Researcher: The target is UDP-N-acetylmuramate--alanine ligase from the FCB group: MESLFSYGTLQYRKVQIETFGRILNGTNDILIGYKLKELKIKNQDVINTSGEENHPIIYKTENKSDFIKGILFKVYKEEIILSDKYEACNYKRINLKFQSGKSGWVYVEK

The starting binder is a nanobody: QVQLQESGGGVVGPGGSLRLACAFSGRIDIIDAMAWFRQTPGEERDFVAAILADWPGASYGDFVEGRFTITRDNAKNTVNLQMNFLKPEDTADYYCAARVDDYYESDYDYWGQGTQVTVSS

Predicted structure:
Amino acid sequence: MESLFSYGTLQYRKVQIETFGRILNGTNDILIGYKLKELKIKNQDVINTSGEENHPIIYKTENKSDFIKGILFKVYKEEIILSDKYEACNYKRINLKFQSGKSGWVYVEK
Amino acid sequence: QVQLQESGGGVVGPGGSLRLACAFSGRIDIIDAMAWFRQTPGEERDFVAAILADWPGASYGDFVEGRFTITRDNAKNTVNLQMNFLKPEDTADYYCAARVDDYYESDYDYWGQGTQVTVSS
């Protein structure tokens, strides 16, 4: 199984059902060195799924004063492909270490 | 509407210790992080330490090197900075700051007036 850190709409039950066909299990965690900003989504299918035109996106600052709260979900390897389709072209996916010491996939600004 | 007040600054010799306190009041329910920063004249403000309101861990600037400890006391609405093994380069104005929980905003928007720490050789 893989770990997937979500700070945005992937936390929503509706998004999880429509994207993965199930509710995900996860634990709270913290990503240090990133800041959050607003991204206006233009893809209507993504907007319909999330119910929101504006989604969070994070970018690296390397400042230890910058924290992102999120949920580290357990997902199957195949489900990473599904989450990539939902997050679309505005994000890249990288593997990062969290404050808990766990590692996982994160969607960040390109 | 969050108010912050620092205390505990002073003069100490090298290797000494000080304990700074930050009292916060007002809309404390919206605070999601508290931090200490420091500034010396002619330099940019440096990050010292931060603690999240609802997470037990803390973050420290690299120069801290295990010498400082940030803690919070929710009963007293304070955040404290225990500073040990102080060096002359730790001389600065120390500021308490608070970040509020805003989905699309992650800046420290509330600042205290500062408390001076002087480490004289």
């Amino acid at each position: 199984m893989e770990s997937l850190f979500s700070y945005g709409t992937l936390q929503y039950r509706k998004v999880q059902i429509e994207t993965f066909g199930r509710i995900l299990n996860g634990t709270n965690d913290i990503l240090i060195g990133y800041k959050l900003k607003e991204l206006k989504i233009k893809n209507q299918d993504v907007i319909n799924t999330s119910g929101e035109e504006n989604h969070p996106i994070i970018y690296k600052t390397e400042n230890k004063s910058d924290f992102i709260k999120g949920i580290l979900f357990k997902v199957y390897k195949e489900e990473i492909i599904l989450s990539d389709k939902y997050e679309a072209c505005n994000y890249k996916r990288i593997n990062l270490k969290f404050q808990s010491g766990k590692s996982g996939w994160v969607y960040v600004e390109k | 509407q969050v108010q912050l007040q620092e205390s505990g600054g002073g003069v100490v010799g090298p290797g000494g210790s000080l304990r700074l306190a930050c009292a916060f009041s007002g809309r404390i329910d919206i605070i999601d992080a508290m931090a200490w920063f420091r500034q010396t004249p002619g330099e940019e403000r440096d990050f010292v330490a931060a603690i999240l309101a609802d997470w037990p861990g803390a973050s420290y600037g690299d120069f801290v090197e295990g010498r400082f400890t940030i803690t919070r006391d929710n009963a007293k609405n304070t955040v404290n900075l225990q500073m040990n093994f102080l060096k002359p380069e730790d001389t600065a104005d120390y500021y308490c700051a608070a970040r509020v929980d805003d989905y699309y905003e992650s800046d420290y928007d509330y600042w205290g007036q500062g408390t001076q720490v002087t480490v004289s050789s």

How does it sit?

Modeller: Every structure and binding effect here comes from a model, not an assay. Numbering is sequential along each chain, not by an antibody scheme. Binder A50, L52, S59 and R99 surround target F67, while W55 lies against target N28, D29 and I30. Binder D54, D62 and D107 form salt bridges with target K69, K64 and K35, respectively. In CDR3, Y104 rests on target E38, N54 and P56.

Researcher: What do the binder substitutions D32K, S59V and Y104S do?

Modeller: Computed binding goes down, so the start remains the running best. No reliable pose emerges. Possibly K32 repels target K69, valine loses S59's hydrogen bond to the target K64 backbone, or serine cannot replace the ring at 104.

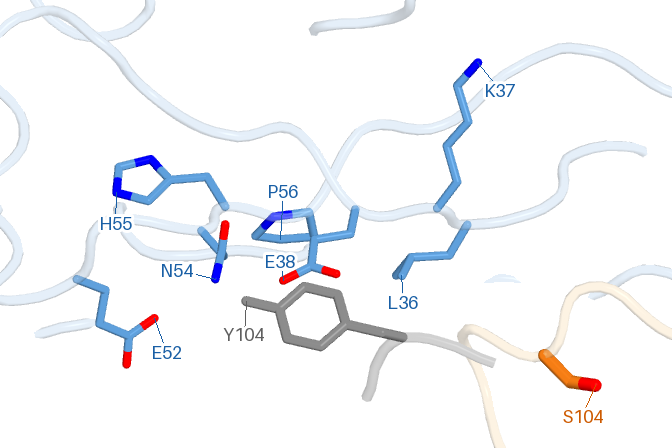
Y104S is overlaid on the earlier pose, old side chain gray and new orange, with target E38, N54 and P56 in blue. Throughout, dashed lines are the polar contacts of just the one model drawn; the text follows the consensus of the predictions, so the two can differ.

Researcher: And W55I, Y104F and E105T?

Modeller: This variant outperforms in silico and becomes the running best. I55 keeps only target I30. F104 gives up a hydrogen bond to the target N54 backbone but adds packing against target H55. T105 grazes target L36, whose backbone now bonds with binder S106. No single substitution can take the credit.

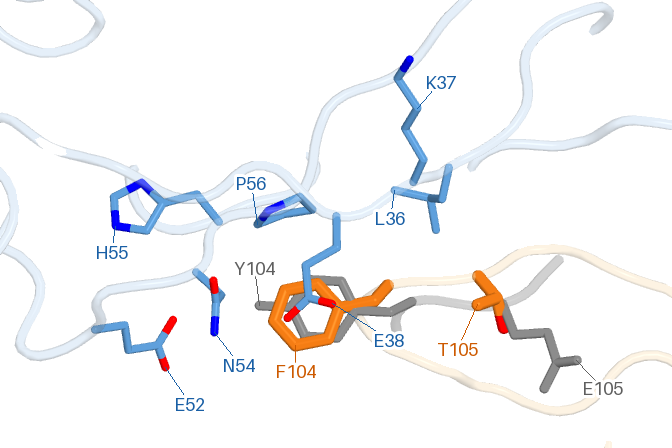
Y104F and E105T are shown with target L36, E38, N54, H55 and P56.

Researcher: What about L52P in CDR2?

Modeller: Computed binding goes up sharply, and proline is carried forward. It retains leucine's contacts with target I30 and F67 and adds K69. Nearby, I55 reaches target N28 and K69, and S59 reaches target I32. Proline's restricted backbone may hold the loop in a shape that fits these strands.

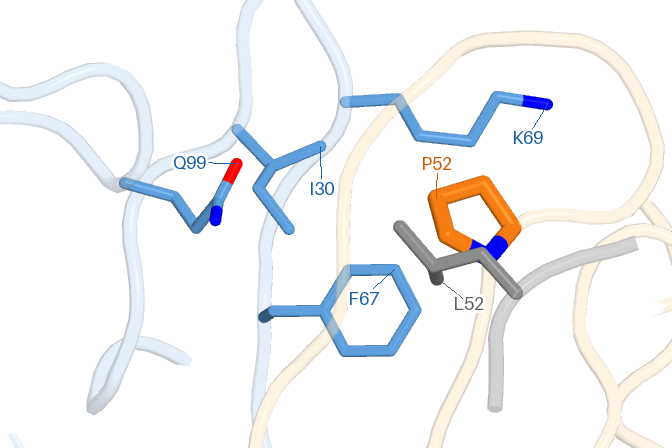
L52P is shown with target I30, F67 and K69.

Researcher: How do I55W and F104K fare?

Modeller: They are predicted to be strongly deleterious. Tryptophan trades target K69 for D29 and Q99. Lysine keeps only target E38, losing N54, H55 and P56, and binder Y103 loses its hydrogen bond to target Y12. A flexible charged chain seems a poor replacement for the ring, though either substitution could be responsible.

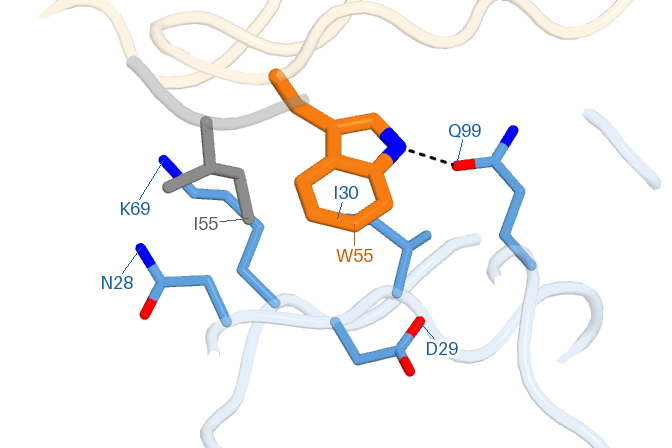
I55W is shown with target N28, D29, I30, K69 and Q99.

Researcher: And A50T with I51M?

Modeller: That variant is less likely to bind, by the model. Both CDR2 positions meet target F67 much as before, but S59 loses target I32 and its hydrogen bond to the target K64 backbone. The new side chains may nudge this part of the binder out of place.

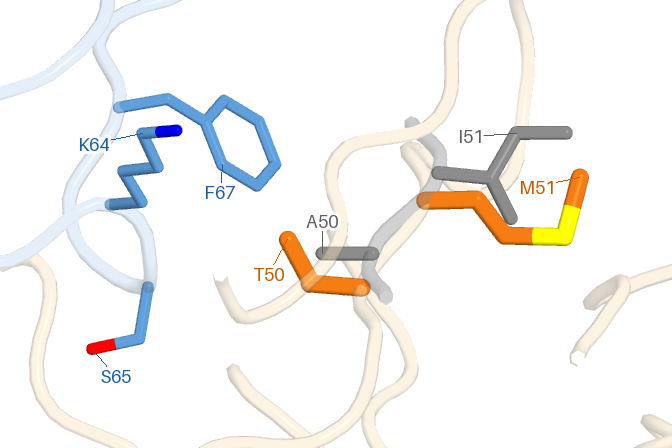
A50T and I51M appear beside target K64, S65 and F67.

Researcher: What happens with R99M, D102F, Y103W and D107M in CDR3?

Modeller: Computed binding falls steeply, with no dependable pose. In the running best, R99 bonds to the target F67 backbone, Y103 bonds to target Y12, and D107 pairs with target K35. Hydrophobic replacements probably cannot reproduce these polar links.

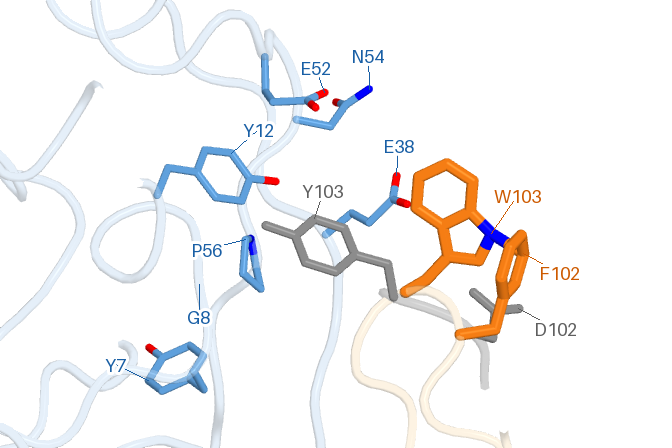
Y103W and D102F are shown with target Y12, E38, E52 and P56.

Researcher: And D32W, A50M and Y103V?

Modeller: They underperform badly in silico, and the binder's placement is uncertain. Tryptophan cannot keep D32's salt bridge to target K69, nor valine Y103's hydrogen bond to target Y12. Methionine may also crowd target F67.

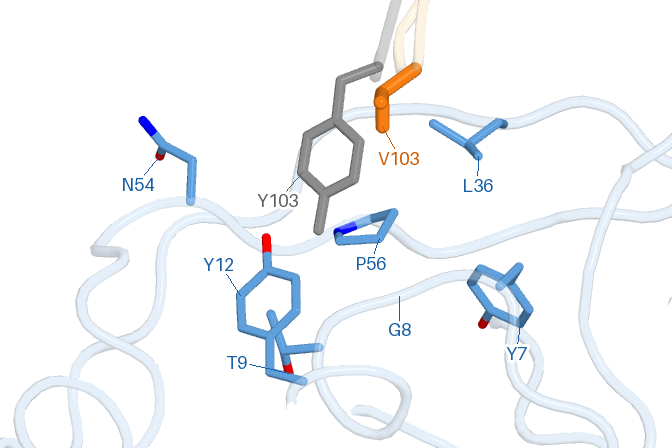
Y103V is shown with target Y12, N54 and P56.

Researcher: What do Y103R and S106N give?

Modeller: They are expected to enhance affinity, and both join the running best. Arginine gives up packing on target P56 but still bonds to Y12 and adds a salt bridge to target E52. Where serine only brushed target L36, the longer asparagine rests against it and bonds to its backbone. The D32 backbone also bonds to target K69.

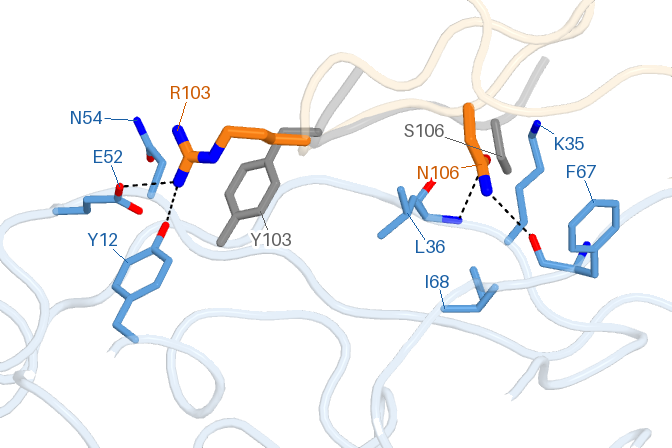
Y103R and S106N appear with target Y12, K35, L36 and E52.

Researcher: How about F104Y with Y108Q?

Modeller: The pair is predicted to be deleterious. Y104 regains the bond to the target N54 backbone, but Q108 loses tyrosine's packing and hydrogen bond at target S65, and N106 lets go of target L36. Those losses plausibly outweigh the gain.

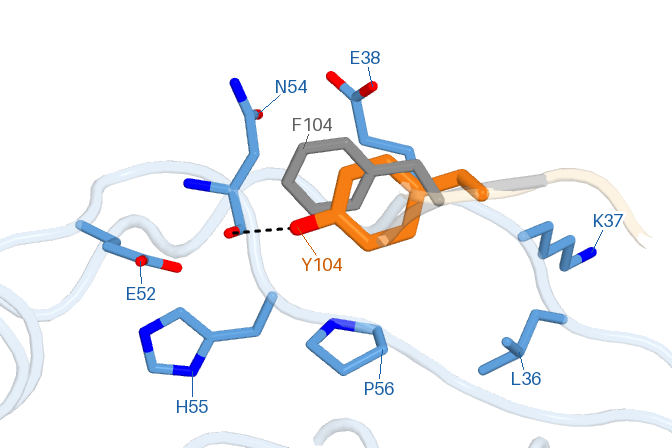
F104Y is shown with target K37, E38, N54, H55 and P56.

Researcher: And D54S, R99S, R103V and F104M?

Modeller: By the model, this variant is far less likely to bind. The salt bridges from 54 and 103 to target K69 and E52 disappear, as does R99's hold on target F67. The binder adopts another pose, with CDR3 against target Q11, Y12 and R13, suggesting that the replaced residues help orient it.

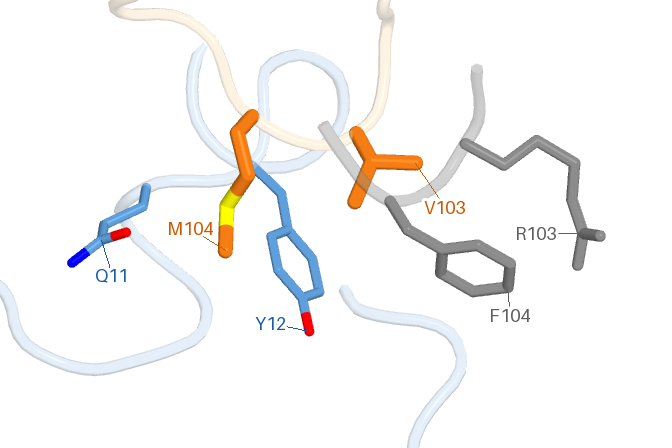
F104M and R103V are shown with target Q11 and Y12, the old binder overlaid on the new pose.

Researcher: What does P52L do?

Modeller: It is expected to reduce affinity greatly. Leucine still touches target I30, F67 and K69, but D32 loses its backbone bond to target K69 and S59 loses target I32. This again suggests that proline acts through loop shape.

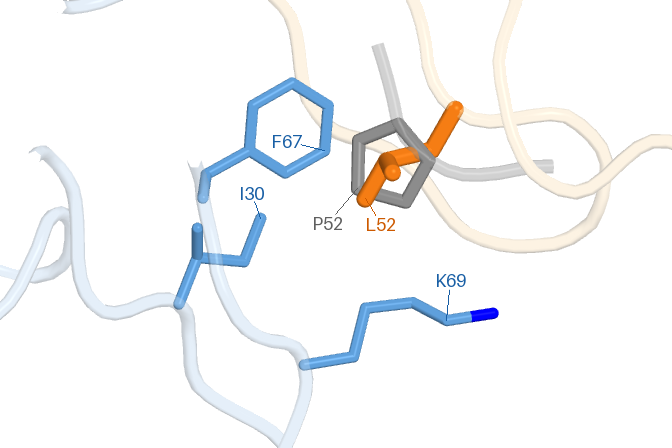
P52L is shown with target I30, F67 and K69.

Researcher: And I28T, D29S, A53L and A58T?

Modeller: Computed binding goes up, and all four are carried forward. Binder positions 28, 29 and 53 make no lasting contact before or after, and 58 still only skims target I30, I32 and Q99. N106 gains a hydrogen bond to target K35, while D32 loses its backbone bond to target K69. The contacts do not clearly explain the gain.

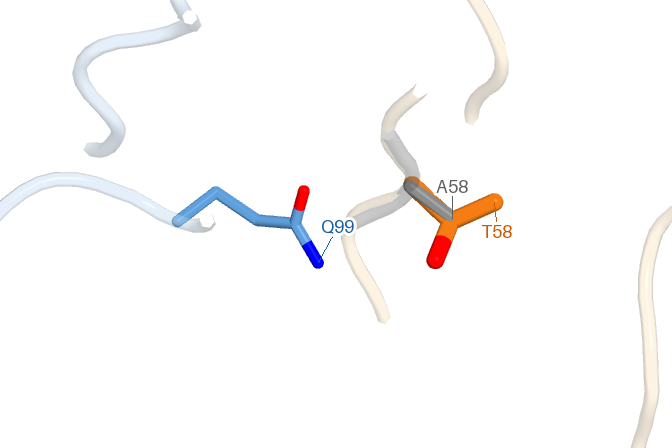
A58T appears beside target Q99.

Researcher: What about A33G and D54A?

Modeller: Together they are predicted to be highly deleterious. Glycine removes the CDR1 methyl group that lay against target F67, and alanine removes a salt bridge to target K69. N106 also loses its bonds to target K35. These costs cannot be separated.

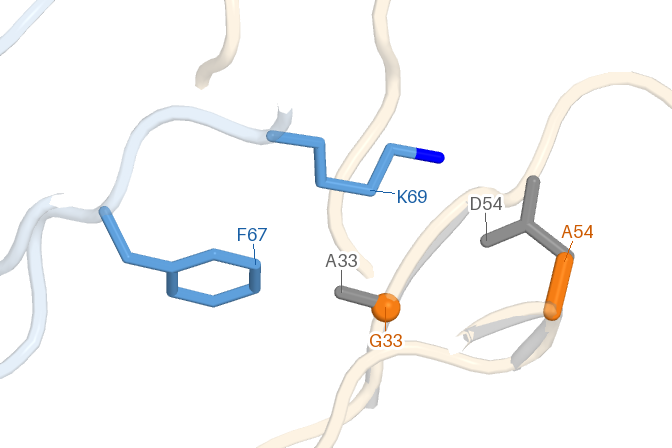
A33G and D54A are shown with target F67 and K69.

Researcher: And G57P with R99G?

Modeller: Computed binding drops sharply, and no trustworthy pose remains. Glycine at 99 removes the side chain that held target F67. G57 hardly touched the target, but proline there could distort CDR2.

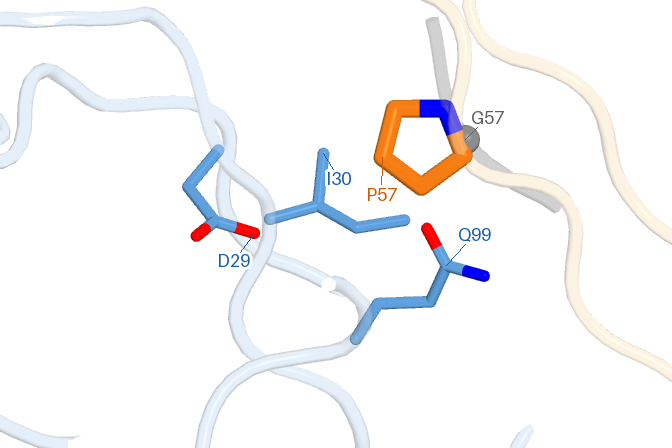
G57P is overlaid on the earlier pose beside target D29, I30 and Q99.

Researcher: How does P52S compare?

Modeller: It underperforms the running best in silico. Serine keeps target F67 but loses K69. Although D101 gains a salt bridge to that lysine, S59 loses target I32 and N106 loses its bonds to target K35. Like leucine, serine may leave the loop too free.

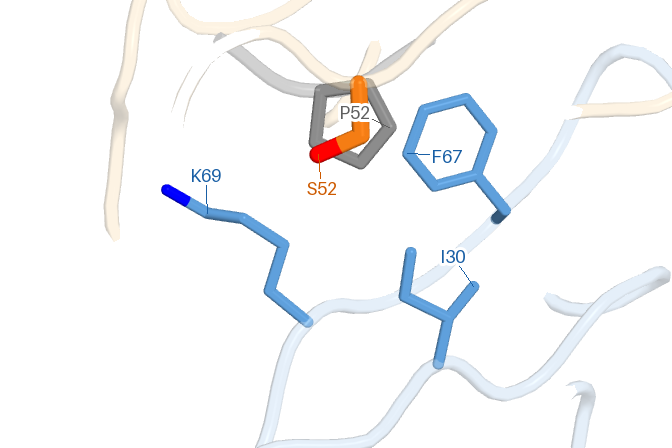
P52S is shown with target I30, F67 and K69.

Researcher: And D107W alone?

Modeller: A large loss of affinity is expected. Tryptophan lies against target K35 but cannot form aspartate's salt bridge, and neighbouring N106 loses hydrogen bonds to target K35 and L36. This site appears to favor a compact acid over bulk.

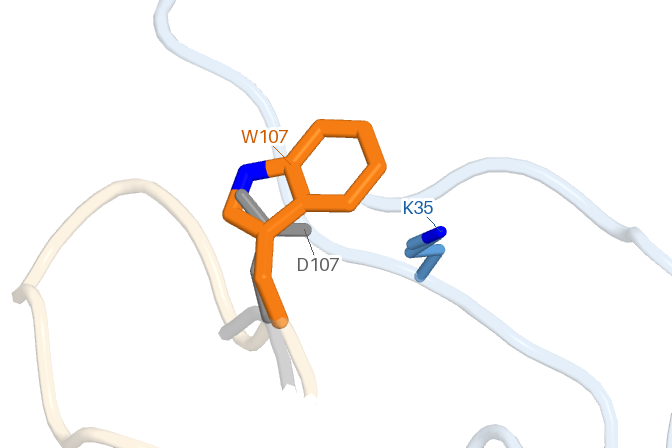
D107W appears beside target K35.

Researcher: What about D101S, N106D, D107W and Y108N?

Modeller: Computed binding goes down, though less than with D107W alone. D106 takes over the salt bridge to target K35, perhaps compensating in part, and W107 bonds to the target S65 backbone. However, position 106 loses its bonds to the target backbone, N108 leaves target S65, and R103 loses target Y12 and E52.

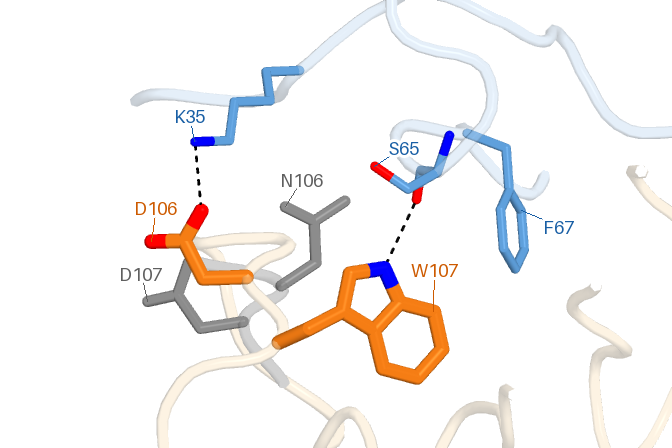
N106D and D107W are shown with target K35, S65 and F67, the old binder overlaid on the new pose.

Researcher: Which design is best overall?

Modeller: The one carrying I28T, D29S, L52P, A53L, W55I, A58T, Y103R, Y104F, E105T and S106N. It far outperforms the start in silico, with a confidently predicted interface.

Its sequence is: QVQLQESGGGVVGPGGSLRLACAFSGRTSIIDAMAWFRQTPGEERDFVAAIPLDIPGTSYGDFVEGRFTITRDNAKNTVNLQMNFLKPEDTADYYCAARVDDRFTNDYDYWGQGTQVTVSS

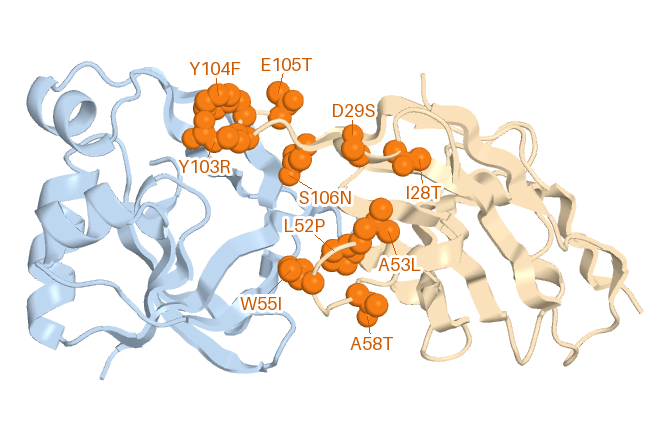
The final complex shows the target in pale blue, the binder in pale orange, and side chains changed from the start as orange spheres.

Researcher: What does this target want from a binder?

Modeller: The predictions favor enclosing target F67 with small A33 and A50, long R99 and, most clearly, proline at 52, with I55 against target I30. They favor acids opposite the target's lysines: D32 and D54 for K69, D62 for K64, and D107 for K35. In CDR3, they favor R103 for target Y12 and E52, F104 for the target patch around P56, N106 for target K35 and L36, and Y108 for target S65. Binder F37, F47 and S59 complete the contact around target K64 and S65.

They disfavor leucine or serine at 52 and tryptophan at 107, each seen in isolation. Removing R99, the acids facing target K69, or the rings at 104 and 108 also looks costly, as does enlarging A50, but that evidence comes only from combined substitutions.